# Side chains at the interface of a minibinder and a Marinitoga thioesterase-like protein

The target is a fluoroacetyl-CoA-specific thioesterase-like domain-containing protein from Marinitoga, of which this sequence may cover one domain. The site spans an exposed strand, the sheet face beside it and neighboring helices.

Target sequence: MMEVSWGKVKELEGKEFNYSFNVNDEGFLWSEKEDYKNFNLLSTTALLEELFRASTELLEPYIPNHVAVVSSARINHIAPTPYGFKVFMKIKVIYVKENKIKFFAEVYDEMEKIAEAEFKKVIVNRIALKRRTNEKSSKII

Starting 80-residue minibinder: SPEAEALFALFIAVFRELSKRLGDPNFRFMFFSLKDGIITARVESSKGRVSVRVPADEGVSQQALKEAIVREVVEEIRRQ

Predicted structure:
């Protein structure tokens, strides 16, 4: 499908979906400083990235030639998760307004709720995005 | 909502059962949701990505639904 299925994107409003990932790679670890990796804990940034990745998986079939870029995000990271644990994400599409989508997520590890998050994405054309950023880069030179 | 909580509980139950059966440290769900009476589950394992669609008829118990989803995922993985 070469065009965005705006009707199907709108139908996502109010829908809930679930994702999981495993804290099974060093790239998931808290590392704001080198020695923080010694705590062996899931980083807040990795958790956010997985939430964004989950929303990309949801939208991808409906938005050919487009991408959904994050325009805002807020997270409360309530509890730590050790390396080797599994993480479960419960995500709801709060609203769809034109090309803008808001998500709310509740995140659990194997033991407890570990986070809540809200984030927004804006669906934009891939070529238009590349053109805008290329224009900005050329002005630096 | 009660429907969202039921779906999440089902998701956790399916995950736990598949984890036991597959013994695959790379196993995870890429998507698990209910739309128009059909559960769609996309799973990534060491053998690749698979997708299943399972009817969630009104008369089907959560236990029976869990078993159906687990069976379908295992069968689809084995076709890899």
């Amino acid at each position: 499908m070469m065009e965005v299925s705006w009707g199907k994107v709108k139908e996502l409003e109010g829908k809930e979906f679930n994702y999981s990932f495993n804290v099974n790679d060093e790239g998931f670890l808290w590392s704001e400083k080198e020695d923080y990796k010694n705590f062996n804990l899931l980083s807040t940034t990795a958790l956010l990235e997985e939430l964004f990745r989950a929303s990309t998986e949801l939208l991808e079939p409906y938005i050919p030639n487009h991408v959904a870029v994050v325009s805002s995000a807020r997270i409360n990271h309530i509890a730590p998760t050790p390396y080797g644990f599994k993480v479960f994400m419960k995500i709801k599409v709060i609203y769809v307004k034109e090309n803008k989508i808001k998500f709310f997520a509740e995140v659990y590890d194997e033991m407890e709720k570990i986070a809540e998050a809200e984030f927004k994405k804006v669906i934009v054309n891939r070529i238009a995005l590349k053109r805008r950023t290329n224009e900005k880069s050329s002005k630096i030179i | 909502s009660p429907e969202a909580e039921a779906l999440f509980a089902l998701f956790i139950a399916v995950f736990r059962e598949l984890s036991k059966r597959l013994g695959d440290p790379n196993f995870r769900f890429m998507f698990f949701s209910l739309k128009d009476g059909i559960i769609t589950a996309r799973v990534e394992s060491s053998k690749g990505r698979v997708s299943v669609r399972v009817p969630a008829d009104e008369g089907v118990s959560q236990q029976a639904l869990k078993e159906a989803i687990v069976r379908e995922v295992v069968e689809e993985i084995r076709r890899q």

In the starting design, the binder's first strand paired with the target strand carrying N18 and S20, and its first helix lay across the sheet near target F88. Each mutant was compared with the parent, the best design up to that point. All structures and binding changes were computed by prediction, not measured.

## The first helix and the pairing strand

F15Y left predicted binding about the same and was not kept. On the binder's first helix, phenylalanine had rested against target S20, K86 and F88. Tyrosine held on to the latter two, suggesting that either ring could serve.

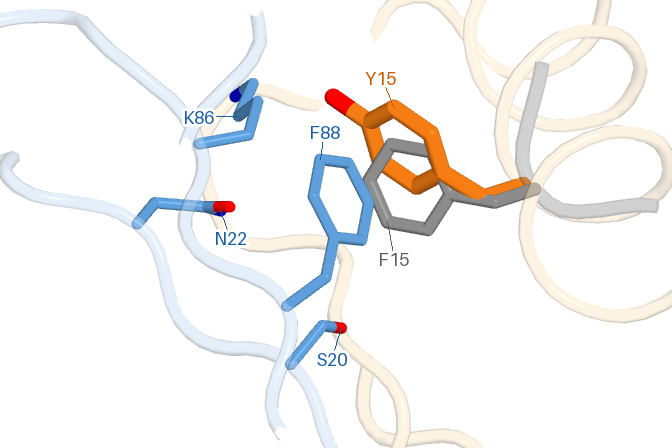
F15Y near target S20, N22, K86 and F88, with the old side chain gray, the new one orange and target residues blue. Dashes in these pictures mark polar contacts in a single prediction; the description keeps to bonds found in a majority of the models.

M30Q was predicted to bind more weakly. The methionine, on the binder's first strand, had leaned on target E57. Glutamine is similar in length but polar, and may have packed less well, though the mutant could not be placed reliably enough to tell.

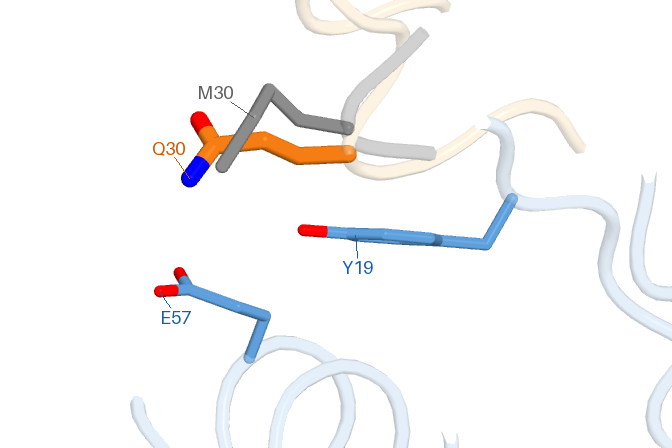
M30Q beside target Y19 and E57.

S33Q, farther along that strand, was computed to be unfavorable. Serine had hydrogen-bonded to the backbone of target E16 and touched F17. No dependable pose emerged, but glutamine may have been too long to reproduce that close bond.

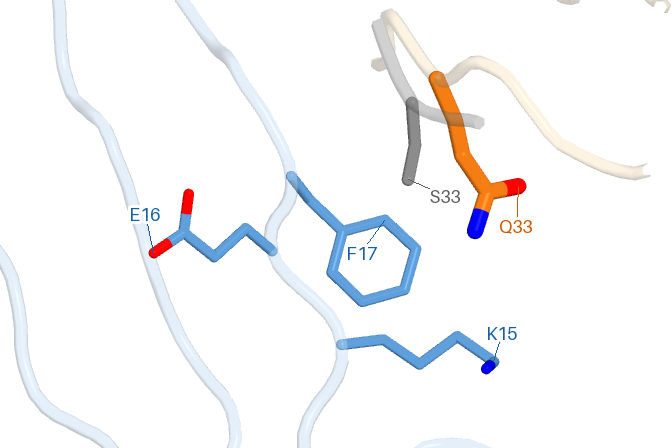
S33Q with target K15, E16 and F17.

F11Y brought a large predicted loss. This helix phenylalanine had sat against target N18, Y19 and F88. The mutant's placement was uncertain, but since tyrosine adds only a hydroxyl, there may have been little room at the ring's tip.

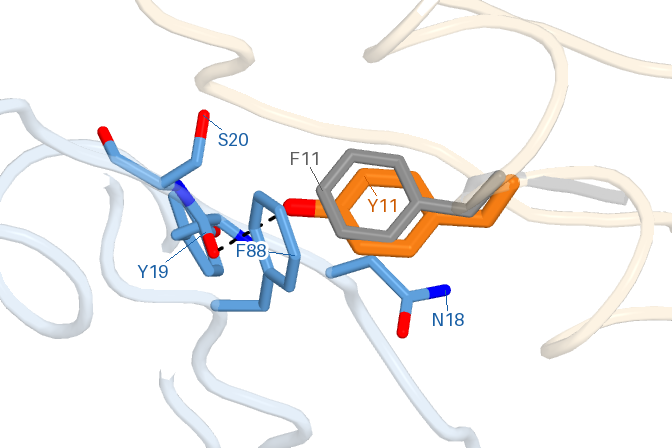
F11Y among target N18, Y19, S20 and F88.

Together, A4W and I12W were predicted to destabilize the complex greatly. On the binder helix, A4 had touched target E16 and I12 had touched target F88. Two tryptophans could have crowded the helix off the sheet, but the pose was unresolved and neither was tried alone.

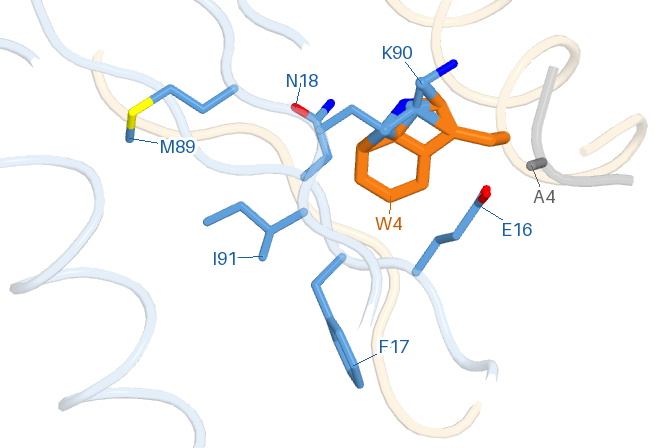
A4W near target E16, F17, N18 and K90.

The pair S1K and F8L was computed to be strongly unfavorable. Binder S1 had no lasting target contact, whereas helix residue F8 had nestled against target F88, K90 and Y108. That made the lost ring the likelier cause, although no reliable structure was available to support the inference.

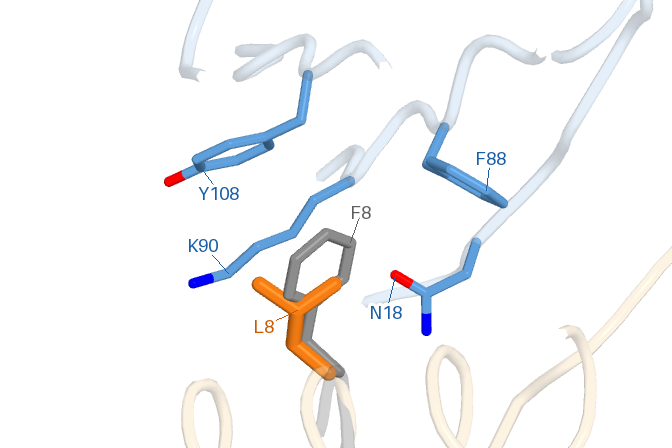
F8L laid onto the parent's pose, with target N18, F88, K90 and Y108.

Combining F27S with R42V gave a predicted loss. The backbone of binder loop residue F27 had bonded to target N22, and R42, on the second strand, to the backbone of target E57. Valine's side chain cannot hydrogen-bond, but with two substitutions and an uncertain pose the cause stayed open. The starting design remained the parent.

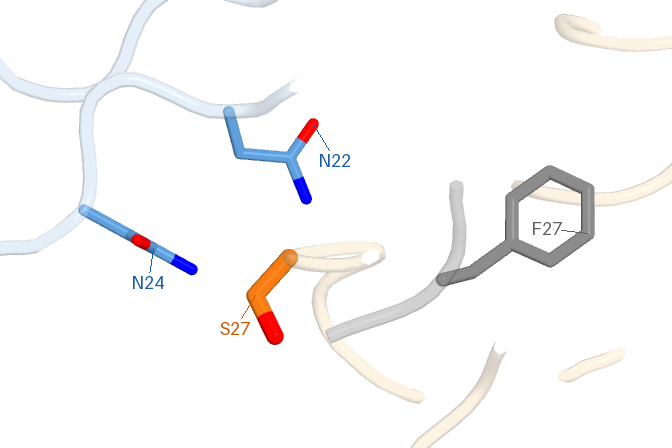
F27S laid onto the parent's pose, beside target N22 and N24.

## The connecting loop and the sheet face

P25L was predicted to bind more tightly and became the parent. The loop proline's backbone had bonded to target N22, while leucine made no steady target contact. Elsewhere, binder F8, F11 and F15 gained contacts with target N18, S20 and F21, respectively. Binder R28 left target F21, and F29 lost its backbone bonds to target S20. Proline restricts the backbone, so removing it may have let the binder settle differently.

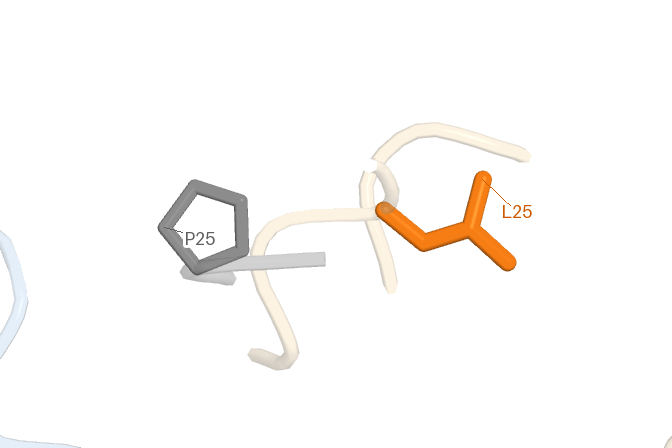
P25L with the old binder laid onto the new pose and no target residue close enough to draw.

F11H produced a large predicted gain and was carried forward. Histidine kept the phenylalanine's contacts with target N18, S20 and F88, gave up Y19, and added a hydrogen bond to S20. Set beside F11Y, this suggests that polarity helped when it came within a smaller ring, where a nitrogen could meet the target strand without crowding it.

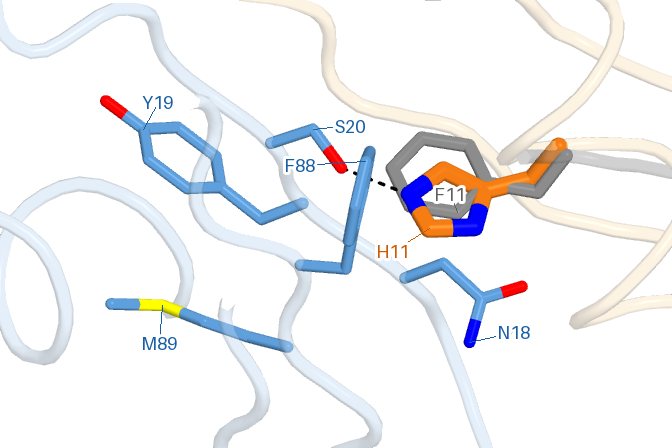
F11H among target N18, Y19, S20, F88 and M89.

F8D was predicted to bind far more weakly. The ring had covered target F88, M89, K90 and Y108, and aspartate traded these contacts for a hydrogen bond to N18 and a salt bridge to K90. Binder E5 also lost its own bridge to that lysine. The new polar bonds apparently could not replace a broad nonpolar contact.

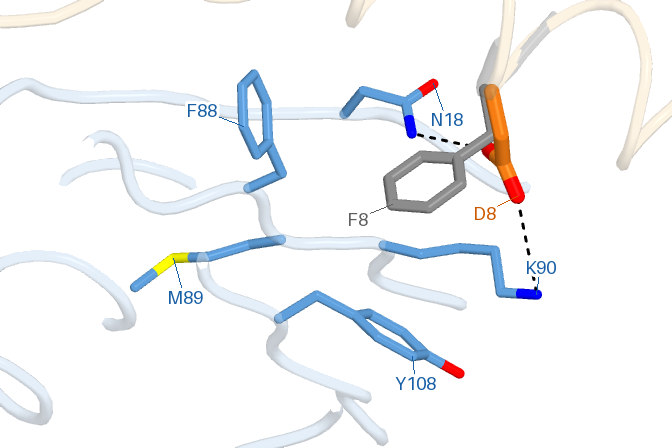
F8D with target N18, F88, M89, K90 and Y108.

F8L with R28F was computed to be highly unfavorable. Binder R28, on the first strand, had only grazed target S20, F21, N22 and N24, while F8 had been well packed. The mutant had no trustworthy pose. Its outcome fit a need for the ring at position 8, though R28F may have contributed.

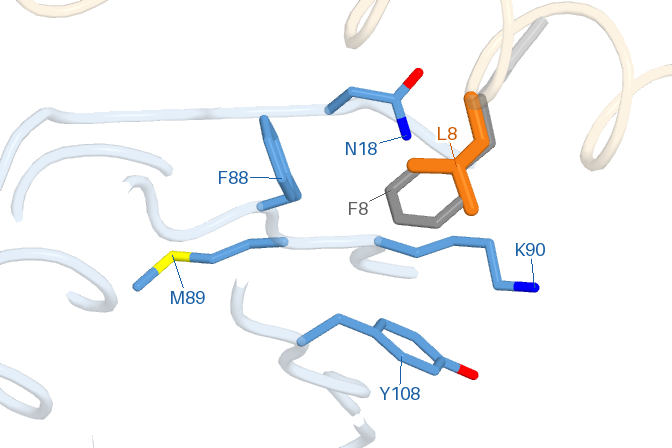
F8L laid onto the parent's pose, near target F88, M89, K90 and Y108.

Restoring proline with L25P caused a large predicted loss, so leucine stayed. Neither residue did more than brush the target, but the reversion separated binder F8 from target M89 and H11 from target F88, and broke the bond from binder S19 to target N22. Again, this loop position seemed to act indirectly, through the seating of the helix.

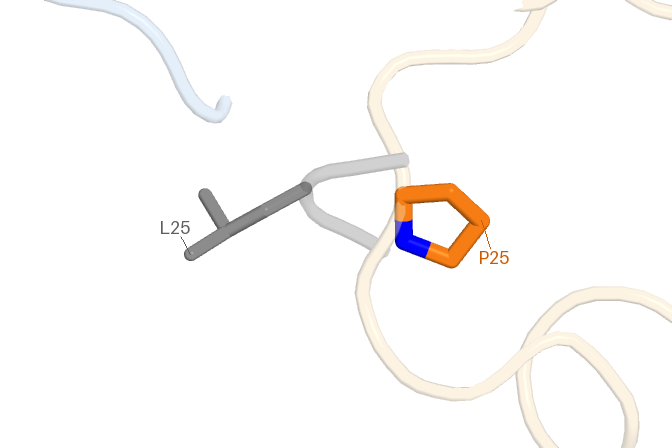
L25P with the old binder laid onto the new pose and no target residue within drawing distance.

## The target's helices and the flanks of the strand pair

A4S and F29R together were predicted to stabilize the complex, and both entered the parent. Alanine had by now only skimmed target E16, whereas serine hydrogen-bonded to it. On the binder strand, arginine retained the phenylalanine's contacts with target Y19, F21 and R53, lost E57, and added a hydrogen bond to Y19 and a salt bridge to E50. Its long stem and charged tip plausibly suited this mixed surface, despite the like charge of R53 nearby.

Binder R28 also gained a salt bridge to target D25, while binder D24 lost one to target K86. Neither substitution was tried alone, so the credit cannot be divided.

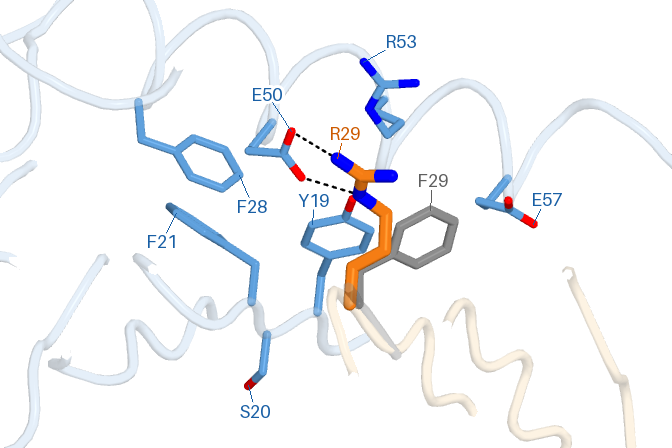
F29R among target Y19, F21, E50, R53 and E57.

F31I was computed to be unfavorable. Both side chains reached from the binder strand to target F17, E57 and L58, but binder R28 lost its packing and salt bridge with target D25. Isoleucine may have filled the space less fully, although the local contacts did not explain the result.

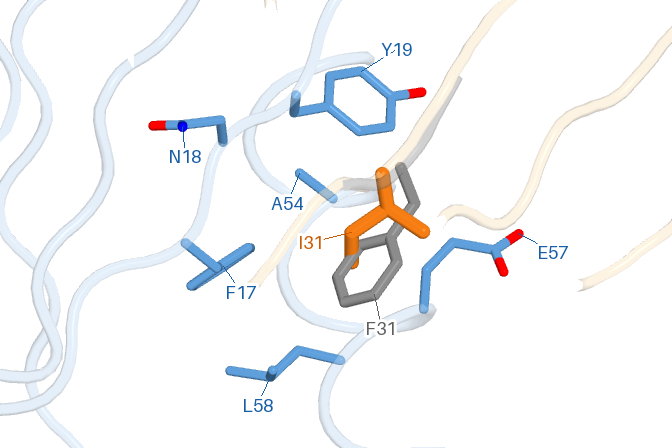
F31I facing target F17, Y19, A54, E57 and L58.

The mutant carrying F8L and R16Y was predicted to bind more weakly. On the binder helix, R16 had touched only target K86, and tyrosine added contacts with F88 and E110, including a hydrogen bond to the latter. Leucine, however, made only glancing contact with target N18 and K90. The lost packing of F8 probably outweighed anything tyrosine offered.

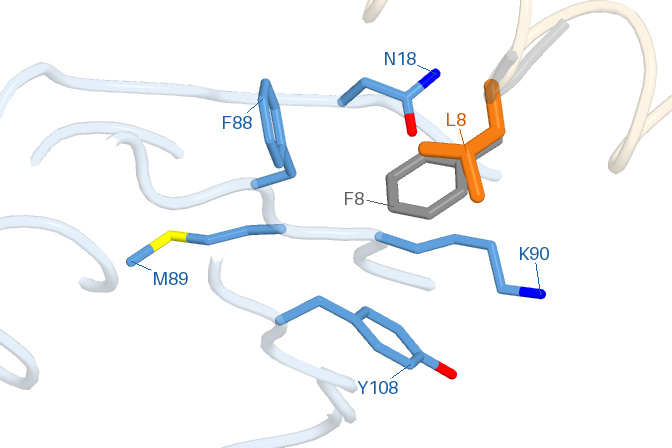
F8L beside target N18, F88, M89, K90 and Y108.

K35R made no appreciable difference to predicted binding and was not adopted. This strand lysine lay just within reach of target Y62. Arginine hydrogen-bonded to it and formed a salt bridge with target E11. Such bonds at an interface's rim compete with water, which may be why they added so little.

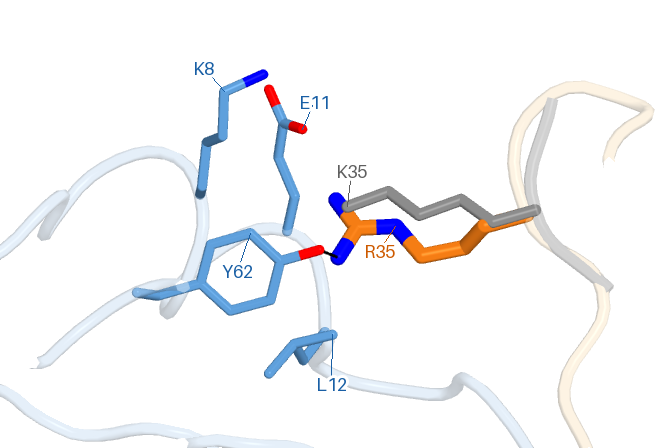
K35R near target K8, E11, L12 and Y62.

F15Q was predicted to destabilize the complex. The ring had spanned target S20, F21, N22 and K86. Glutamine bonded to N22 and touched K86 and F88, but binder F8 lost target M89 and H11 lost target F88. Given that tyrosine had been tolerated, an aromatic ring here seemed to help position the helix.

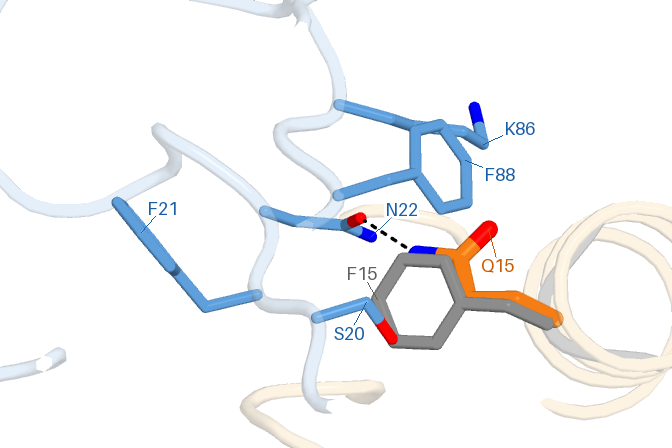
F15Q with target S20, F21, N22, K86 and F88.

M30S led to a predicted loss. The backbone hydrogen bond with target S20 survived, but packing was lost between binder H11 and target F88, R28 and target D25, and F32 and target N18. As with M30Q, a polar replacement may have supported the strand and its neighbors less well than methionine.

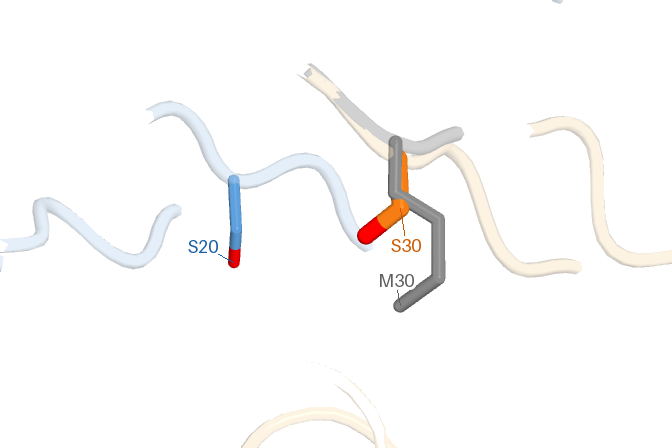
M30S opposite target S20.

R16N with L34K was computed to be about neutral, leaving the parent unchanged. Asparagine touched target K86 as arginine had. On the binder strand, L34 had no persistent target contact, while K34 made a backbone hydrogen bond to target K15. Binder S33 also bonded to K15, but S19 lost its bond to target N22, so the changes may have offset each other.

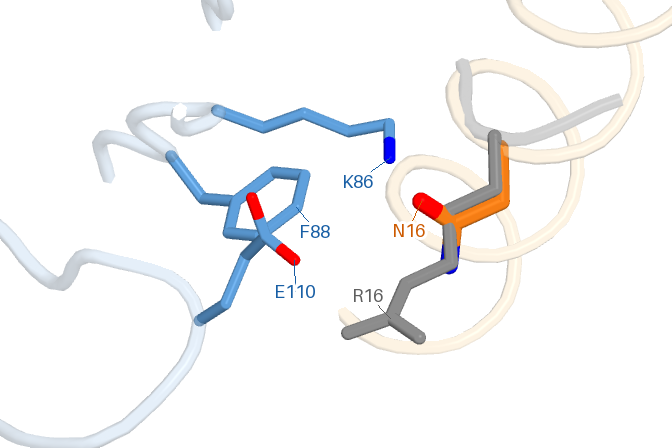
R16N near target K86, F88 and E110.

## The whole interface

The best design carried A4S, F11H, P25L and F29R. Its interface was modelled with confidence, and it was predicted to bind far more tightly than the starting design.

Final sequence: SPESEALFALHIAVFRELSKRLGDLNFRRMFFSLKDGIITARVESSKGRVSVRVPADEGVSQQALKEAIVREVVEEIRRQ

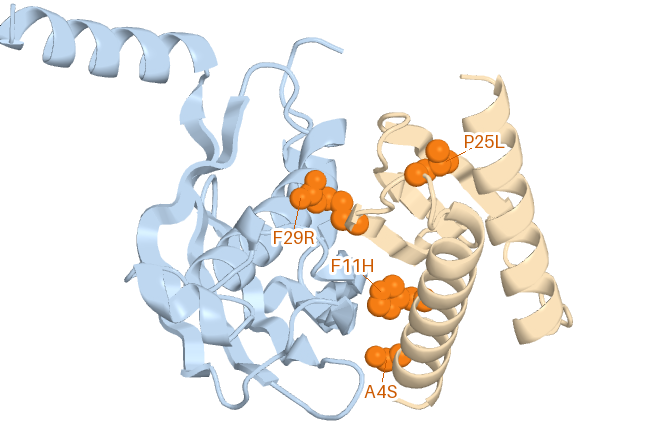
The final complex, with the target pale blue, the binder pale orange and side chains that differ from the start as orange spheres.

The predictions favor a binder that pairs its backbone at positions 28, 30 and 32 with target N22, S20 and N18, and lays a helix over the sheet around target F88. That helix did best with phenylalanine at 8, a compact hydrogen-bonding histidine at 11 and an aromatic ring at 15. On the binder strand, the predictions favor methionine at 30, phenylalanine at 31 and a small serine at 33. Arginine at 29, reaching target E50, was favored in combination with serine at 4.

They argue against proline at binder position 25, tyrosine at 11, polar replacements at 30, paired tryptophans at 4 and 12, and giving up the ring at 8. Extra polar bonds at the rim brought no clear predicted gain. New hydrogen bonds and salt bridges accompanied predicted gains where the side chain also preserved most of the packing already there.